# Nanobody variants against a minor tail protein

The target was a minor tail protein, or possibly one domain of it.

Target sequence: MTTVTATVHDISGRPDDSHWTFSSDLREQDGVIITPRVVRVKPFNGELALTLPPGPVRVTHRQDRWLIDVPEEDSDLWDLIEAATD

Starting nanobody (VHH): QWQLVESGGGLVQAGGSLRLSCTASGFTFSNYDMGWYRQTAGNEREWVAFISSGGGVLYADSVKGRFTISRDNAKNTVYLQMNSLKPEDTAVYYCAATDSDDWFVSLGNMSYWGQGTPVTVSS

Folding the sequences together gives this model.
Amino acid sequence: MTTVTATVHDISGRPDDSHWTFSSDLREQDGVIITPRVVRVKPFNGELALTLPPGPVRVTHRQDRWLIDVPEEDSDLWDLIEAATD
Amino acid sequence: QWQLVESGGGLVQAGGSLRLSCTASGFTFSNYDMGWYRQTAGNEREWVAFISSGGGVLYADSVKGRFTISRDNAKNTVYLQMNSLKPEDTAVYYCAATDSDDWFVSLGNMSYWGQGTPVTVSS
Repeated sequence: MTTVTATVHDISGRPDDSHWTFSSDLREQDGVIITPRVVRVKPFNGELALTLPPGPVRVTHRQDRWLIDVPEEDSDLWDLIEAATD
Repeated sequence: QWQLVESGGGLVQAGGSLRLSCTASGFTFSNYDMGWYRQTAGNEREWVAFISSGGGVLYADSVKGRFTISRDNAKNTVYLQMNSLKPEDTAVYYCAATDSDDWFVSLGNMSYWGQGTPVTVSS
């Protein structure tokens, strides 16, 4: 499991605590079943933190959608999103 | 009091078929992910098949194409249809259930286990 964090602000620079949604497809990895879960998370005072399984994860926030590749090392979510959009 | 009861095991010749059933009581079955595991003497339980509460299915590579998991929420029952059986499929088969809120399910976080039903495949 990988810890993923982000600081989230709106266009005015204020904390944005709107929901983020994370999901993955059903798969098996190293004897562990990754379930087809949809997890909704609200940041606290603009700080988002959660644990995600390594591998592909779908991310939704407001109108934005990304398919990120979660590494084994703890990571910043915005870095993962940037890598996915390239 | 929760209960999972497996049935349908027995002796079958290689190439044959069996259908295992697992009937649940004492919890809200439709909310639970269900799995089949199997175990030979002296070994850890091995995952065989998985069905999510939403109906998604996954199989171990060793049984893919031969086994089919399904569920009937109205009957609180999960099934394992086992076709083209091989001697290597000989084991005690266990039904298991979890409503874990984690992203993953493993042998160590199944909430409920059945007693097992033995299956013997002779050559």

The site comprised strands and loops, mainly between target S23 and V39, together with M1 and T51 to P53. Both chains were numbered sequentially, without an antibody numbering scheme. Nothing was measured: all structures and effects on binding were model predictions.

Each mutant was built on and compared with the best design so far, called the reference. Initially this was the starting nanobody, whose CDR3 made backbone hydrogen bonds to target I33, T35 and R37. All mutations were in the nanobody.

## F50M+S100F

This pair was expected to reduce affinity. In CDR2, F50 had rested against target L26 and I33, while S100 in CDR3 grazed target R37. The mutant could not be placed reliably, so its contacts offered no explanation.

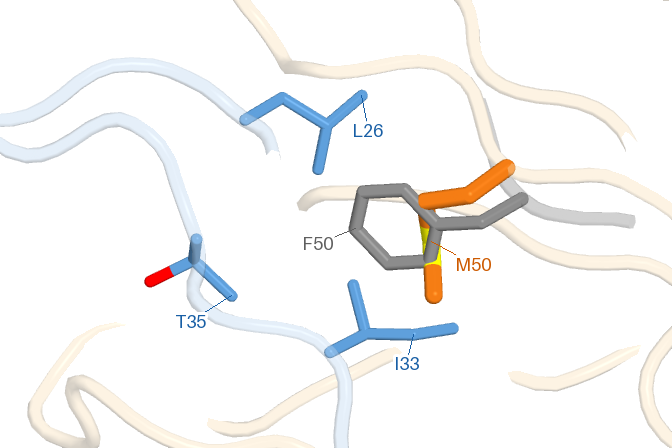
F50M near target L26, I33 and T35, with the old side chain gray, the new one orange and target residues blue. Dashes in these pictures mark polar contacts in a single prediction; the text counts only contacts that most of the models share.

## S100W+V105L

Affinity was again expected to fall. V105 in CDR3 had paired its backbone with target I33 and touched T35. No dependable complex emerged, leaving it unclear whether either larger side chain interfered.

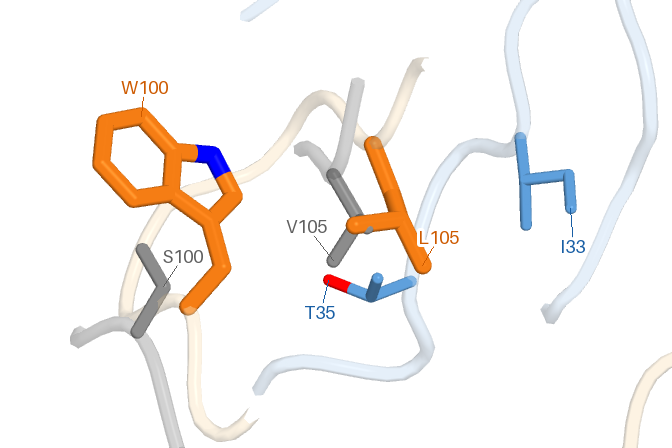
V105L and S100W with target I33 and T35.

## S52I+S100A

These mutations were expected to enhance affinity, and both entered the reference. In CDR2, S52 had touched only target P36, whereas I52 also reached L26, plausibly suiting these two nonpolar residues. A100 made no lasting contact.

Elsewhere, nanobody D102 gained a backbone hydrogen bond to target T35, while nanobody F50, W103 and V105 lost contacts with target L26, T51 and T35, respectively. The two mutations' contributions were not separated.

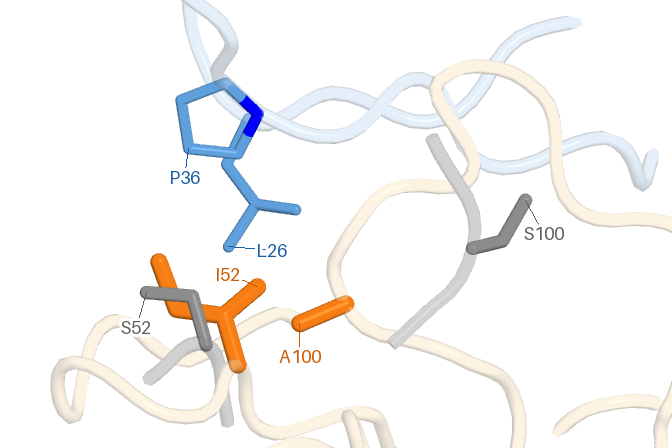
S52I and S100A with target L26 and P36.

## S30D+F104Y

Predicted affinity was essentially unchanged, and neither mutation was kept. Position 30 in CDR1 had no stable target contact before or after. Y104 retained the phenylalanine's contacts with target M1 and I34 and added V32, suggesting that a hydroxyl was tolerated in this background.

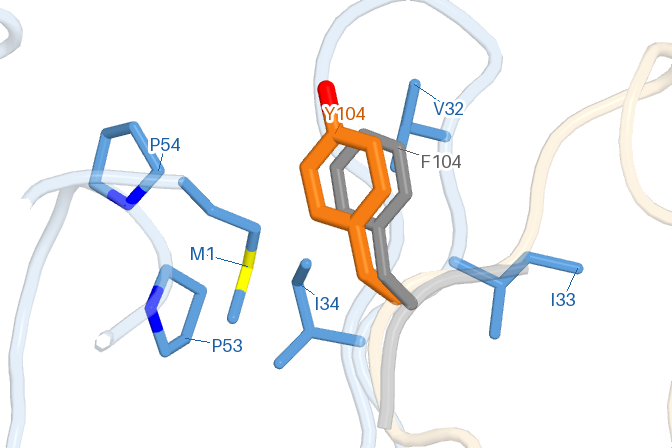
F104Y with target M1, V32, I33, I34 and P53.

## A100D+W103Y

This mutant was expected to enhance affinity greatly and became the reference. W103 had lain against target F22, R37, V39, L52 and P53. The smaller Y103 kept V39, P53 and the backbone pairing with T35, and now met S23, S24 and I34, hydrogen bonding to S24. A ring bearing a hydroxyl may suit this partly polar surface.

D100 made no persistent contact. However, target R37 gained a salt bridge from nanobody D33 and a hydrogen bond from nanobody S53, while losing its backbone hydrogen bond with nanobody D101. Neither mutation could be credited alone.

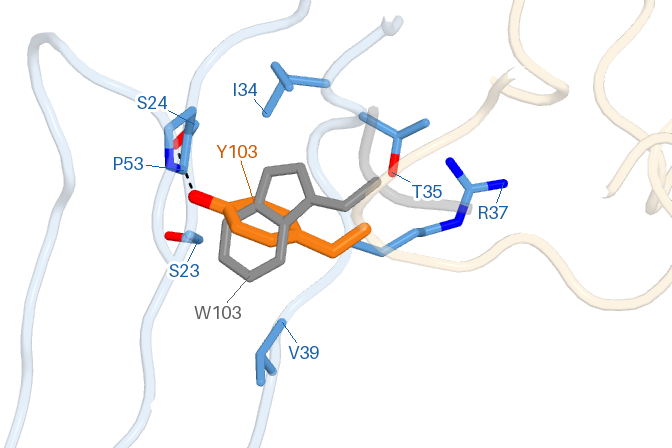
W103Y with target S23, S24, I34, T35, R37, V39 and P53.

## D102G+Y103T

A large reduction in affinity was expected, so the reference stood. Both positions kept backbone hydrogen bonds to target T35, and G102 added one to R37. T103, however, lost target S23, S24, I34 and P53. Threonine was probably too short to replace the ring, and glycine may have loosened the loop.

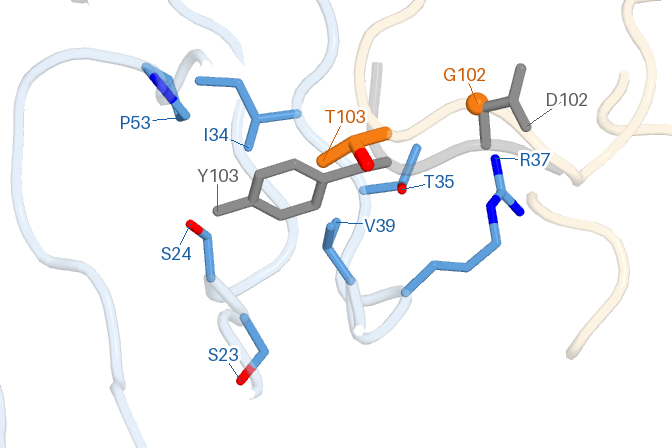
Y103T and D102G with target S23, S24, I34, T35, R37, V39 and P53.

## G56W+L58E

These CDR2 changes were expected to reduce affinity sharply. G56 had skimmed target L26, whereas W56 leaned on P36. L58 had spanned target L26, R27 and E28, but E58 retained only L26, and the nanobody shifted. Repulsion from target E28 or the tryptophan's bulk could have contributed.

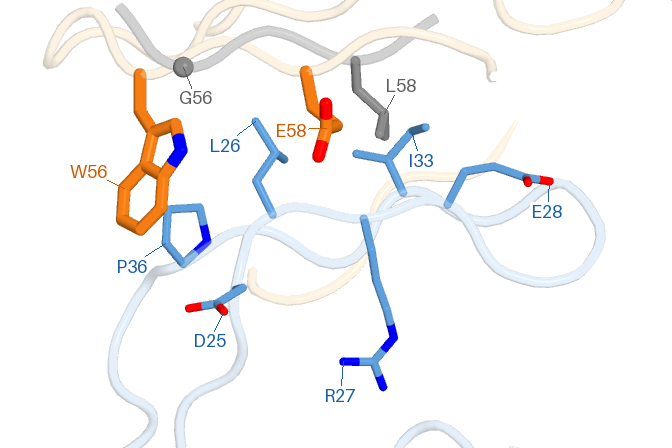
L58E and G56W with target L26, R27, E28 and P36.

## D33W+V105L

Affinity was expected to drop markedly. In CDR1, W33 touched target T35 but could not replace the aspartate's salt bridge to R37, which also lost its bond to nanobody S53. L105 kept the backbone pairing with target I33 and added contact with T35. Loss of the polar interactions was a plausible cause, although V105L was not isolated.

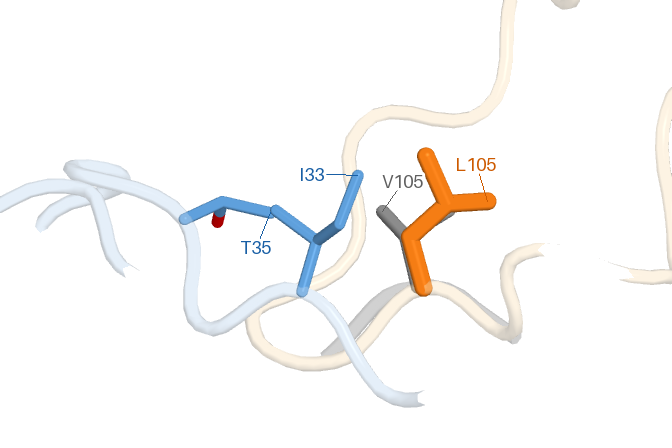
V105L with target I33 and T35.

## F50S+F104W

This combination was expected to reduce affinity substantially. S50 scarcely reached target I33, against which F50 had packed. In the reference, F104 covered target M1, V32, I34, T51, L52 and P53, but W104 kept only the first two, suggesting a poorer fit for the larger ring. Nanobody Y103 also lost some packing, and S53 its hydrogen bond.

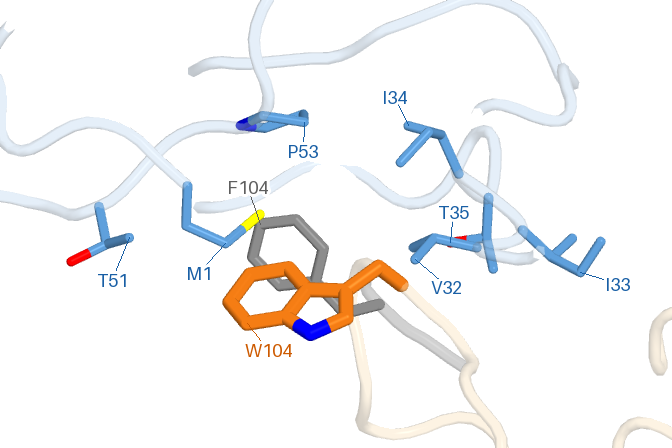
F104W with target M1, V32, I34, T51 and P53.

## S53Y+F104Q

Much lower affinity was expected. Y53 had no stable partner, and target R37 lost both the serine's hydrogen bond and the salt bridge from nanobody D33. Q104 retained target M1, V32 and I34 but lost T51 to P53, consistent with a polar amide substituting poorly on a largely hydrophobic patch.

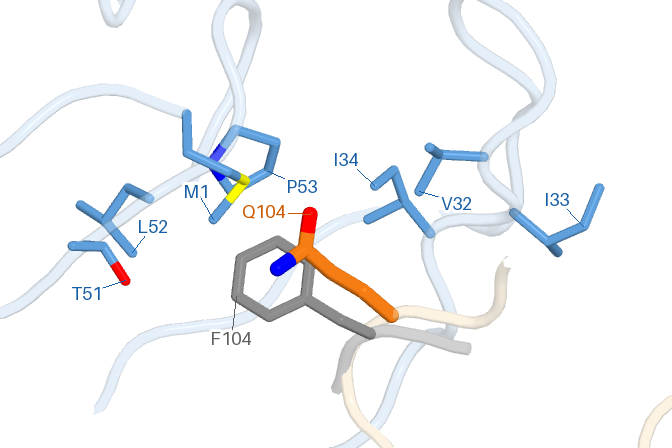
F104Q with target M1, V32, I34, T51, L52 and P53.

## F50I+V105T

The pair was expected to reduce affinity greatly. I50 still touched target I33, and T105 preserved the backbone bond to it, so the direct contacts explained little. Indirect losses may have mattered: nanobody S53 and D102 lost hydrogen bonds, and Y103 lost packing against target S24.

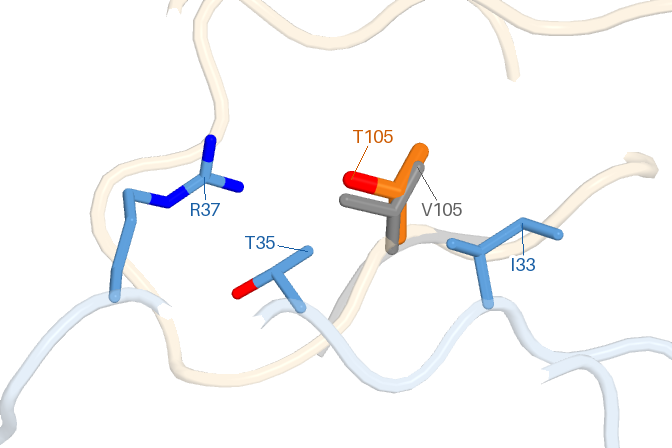
V105T with target I33, T35 and R37.

## S53Q+V105T

A steep decline in affinity was expected. S53 had hydrogen bonded to target R37, and V105 to the backbone of target I33. The mutant's placement was too uncertain to show what became of either bond.

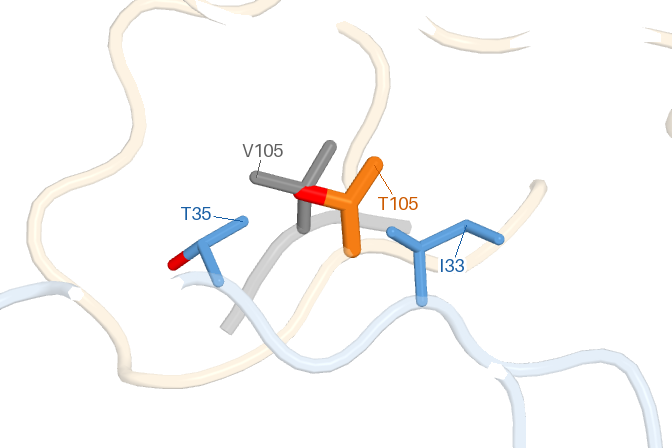
V105T with target I33 and T35.

## D101N+F104Y

This mutant was expected to reduce affinity. N101, like the aspartate, only brushed target R37. Y104 kept target M1 and V32 but lost I34 and T51 to P53. The hydroxyl, apparently tolerated earlier, may have fitted less well where F104 now packed more extensively, though D101N could also have contributed.

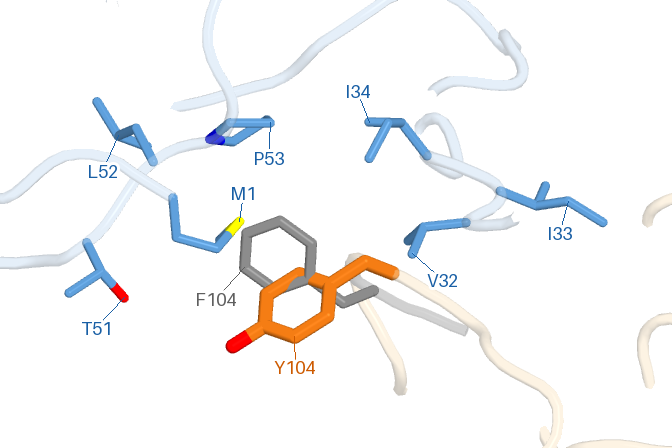
F104Y with target M1, V32, I34, T51, L52 and P53.

## L58W+S106Y

Affinity was expected to be far lower. L58 had lain along target L26 to E28, while S106 lightly touched target G31 and V32. Both replacements added bulk, but no trustworthy complex was available to show whether they crowded the site.

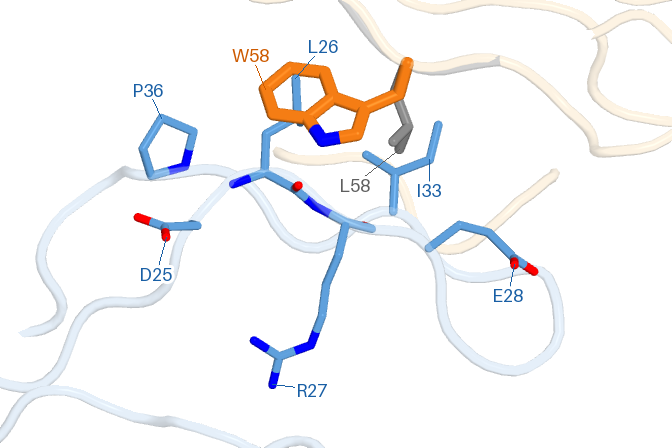
L58W, overlaid on the reference pose, with target L26, R27, E28 and I33.

## L58W+D102T

Here too, a large reduction in affinity was expected. D102 had made a backbone hydrogen bond to target T35, and the new contacts could not be assigned. That both L58W mutants lacked a reliable placement suggested, without proving, that tryptophan fitted poorly there.

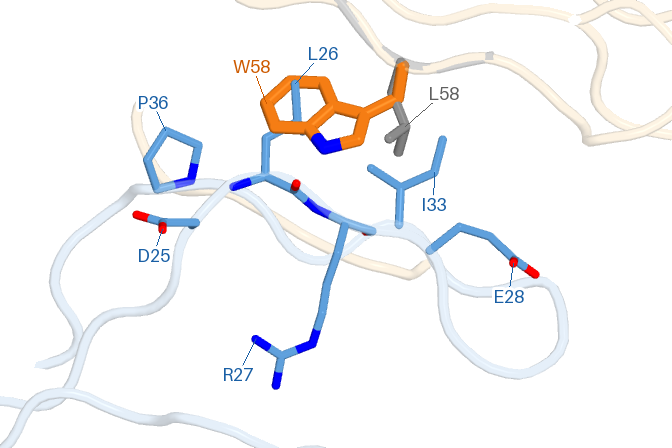
L58W in this mutant, superimposed on the reference pose, with target L26, R27, E28 and I33.

## S53R+S106A

These mutations were expected to reduce affinity strongly. R53 replaced the serine's hydrogen bond with a positive charge close to target R37, making repulsion a likely contributor. A106 kept a marginal contact with target G31 but not V32, and framework W47 lost its contact with target I33.

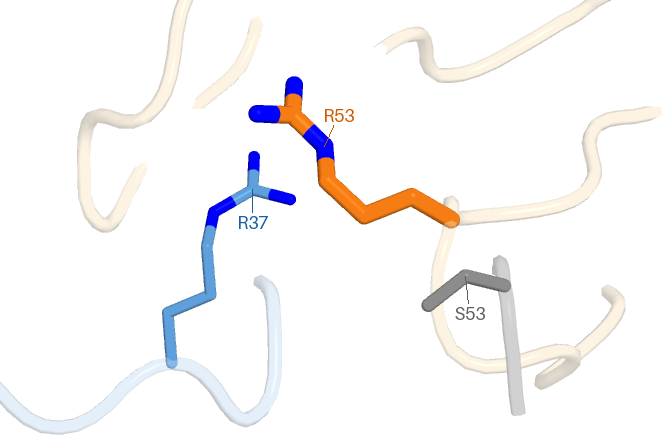
S53R with target R37.

## S52I+S100D+W103Y

The best design overall carried these three changes from the start, with position 100 having passed through alanine. Its affinity was expected to be greatly enhanced, and its interface was predicted with moderate confidence.

Final sequence: QWQLVESGGGLVQAGGSLRLSCTASGFTFSNYDMGWYRQTAGNEREWVAFIISGGGVLYADSVKGRFTISRDNAKNTVYLQMNSLKPEDTAVYYCAATDDDDYFVSLGNMSYWGQGTPVTVSS

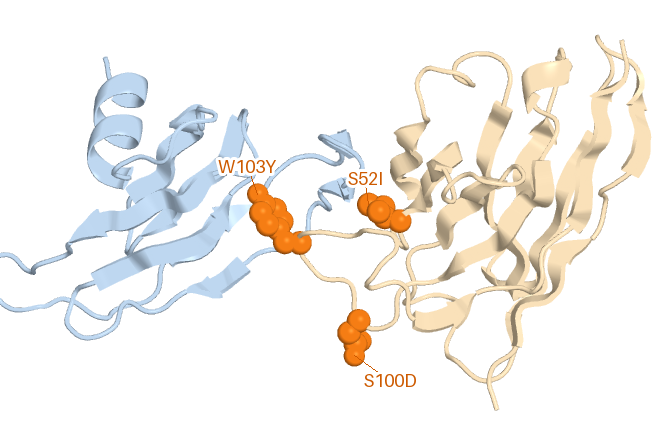
The final complex, with the target pale blue, the nanobody pale orange and the side chains changed by S52I+S100D+W103Y as orange spheres.

## What the predictions favored

The predictions favored a CDR3 whose backbone bonded to target I33 and T35 through nanobody positions 102, 103 and 105. This loop presented two aromatic side chains: tyrosine at 103 for the partly polar surface around target S24, and phenylalanine at 104 for the hydrophobic patch containing target M1, I34 and P53. Nonpolar nanobody residues W47, F50, I52 and L58 covered target L26 to E28, I33 and P36. Target R37 was best matched by an acidic side chain at nanobody position 33 and a small hydrogen-bonding one at 53.

Disfavored nanobody variants included those with bulk or positive charge at 53, tryptophan at 33, glutamate or tryptophan at 58, an aromatic at 100, no ring at 50, 103 or 104, tryptophan at 104, or a replacement for V105. Because mutations came in pairs, these preferences for individual positions remained inferences.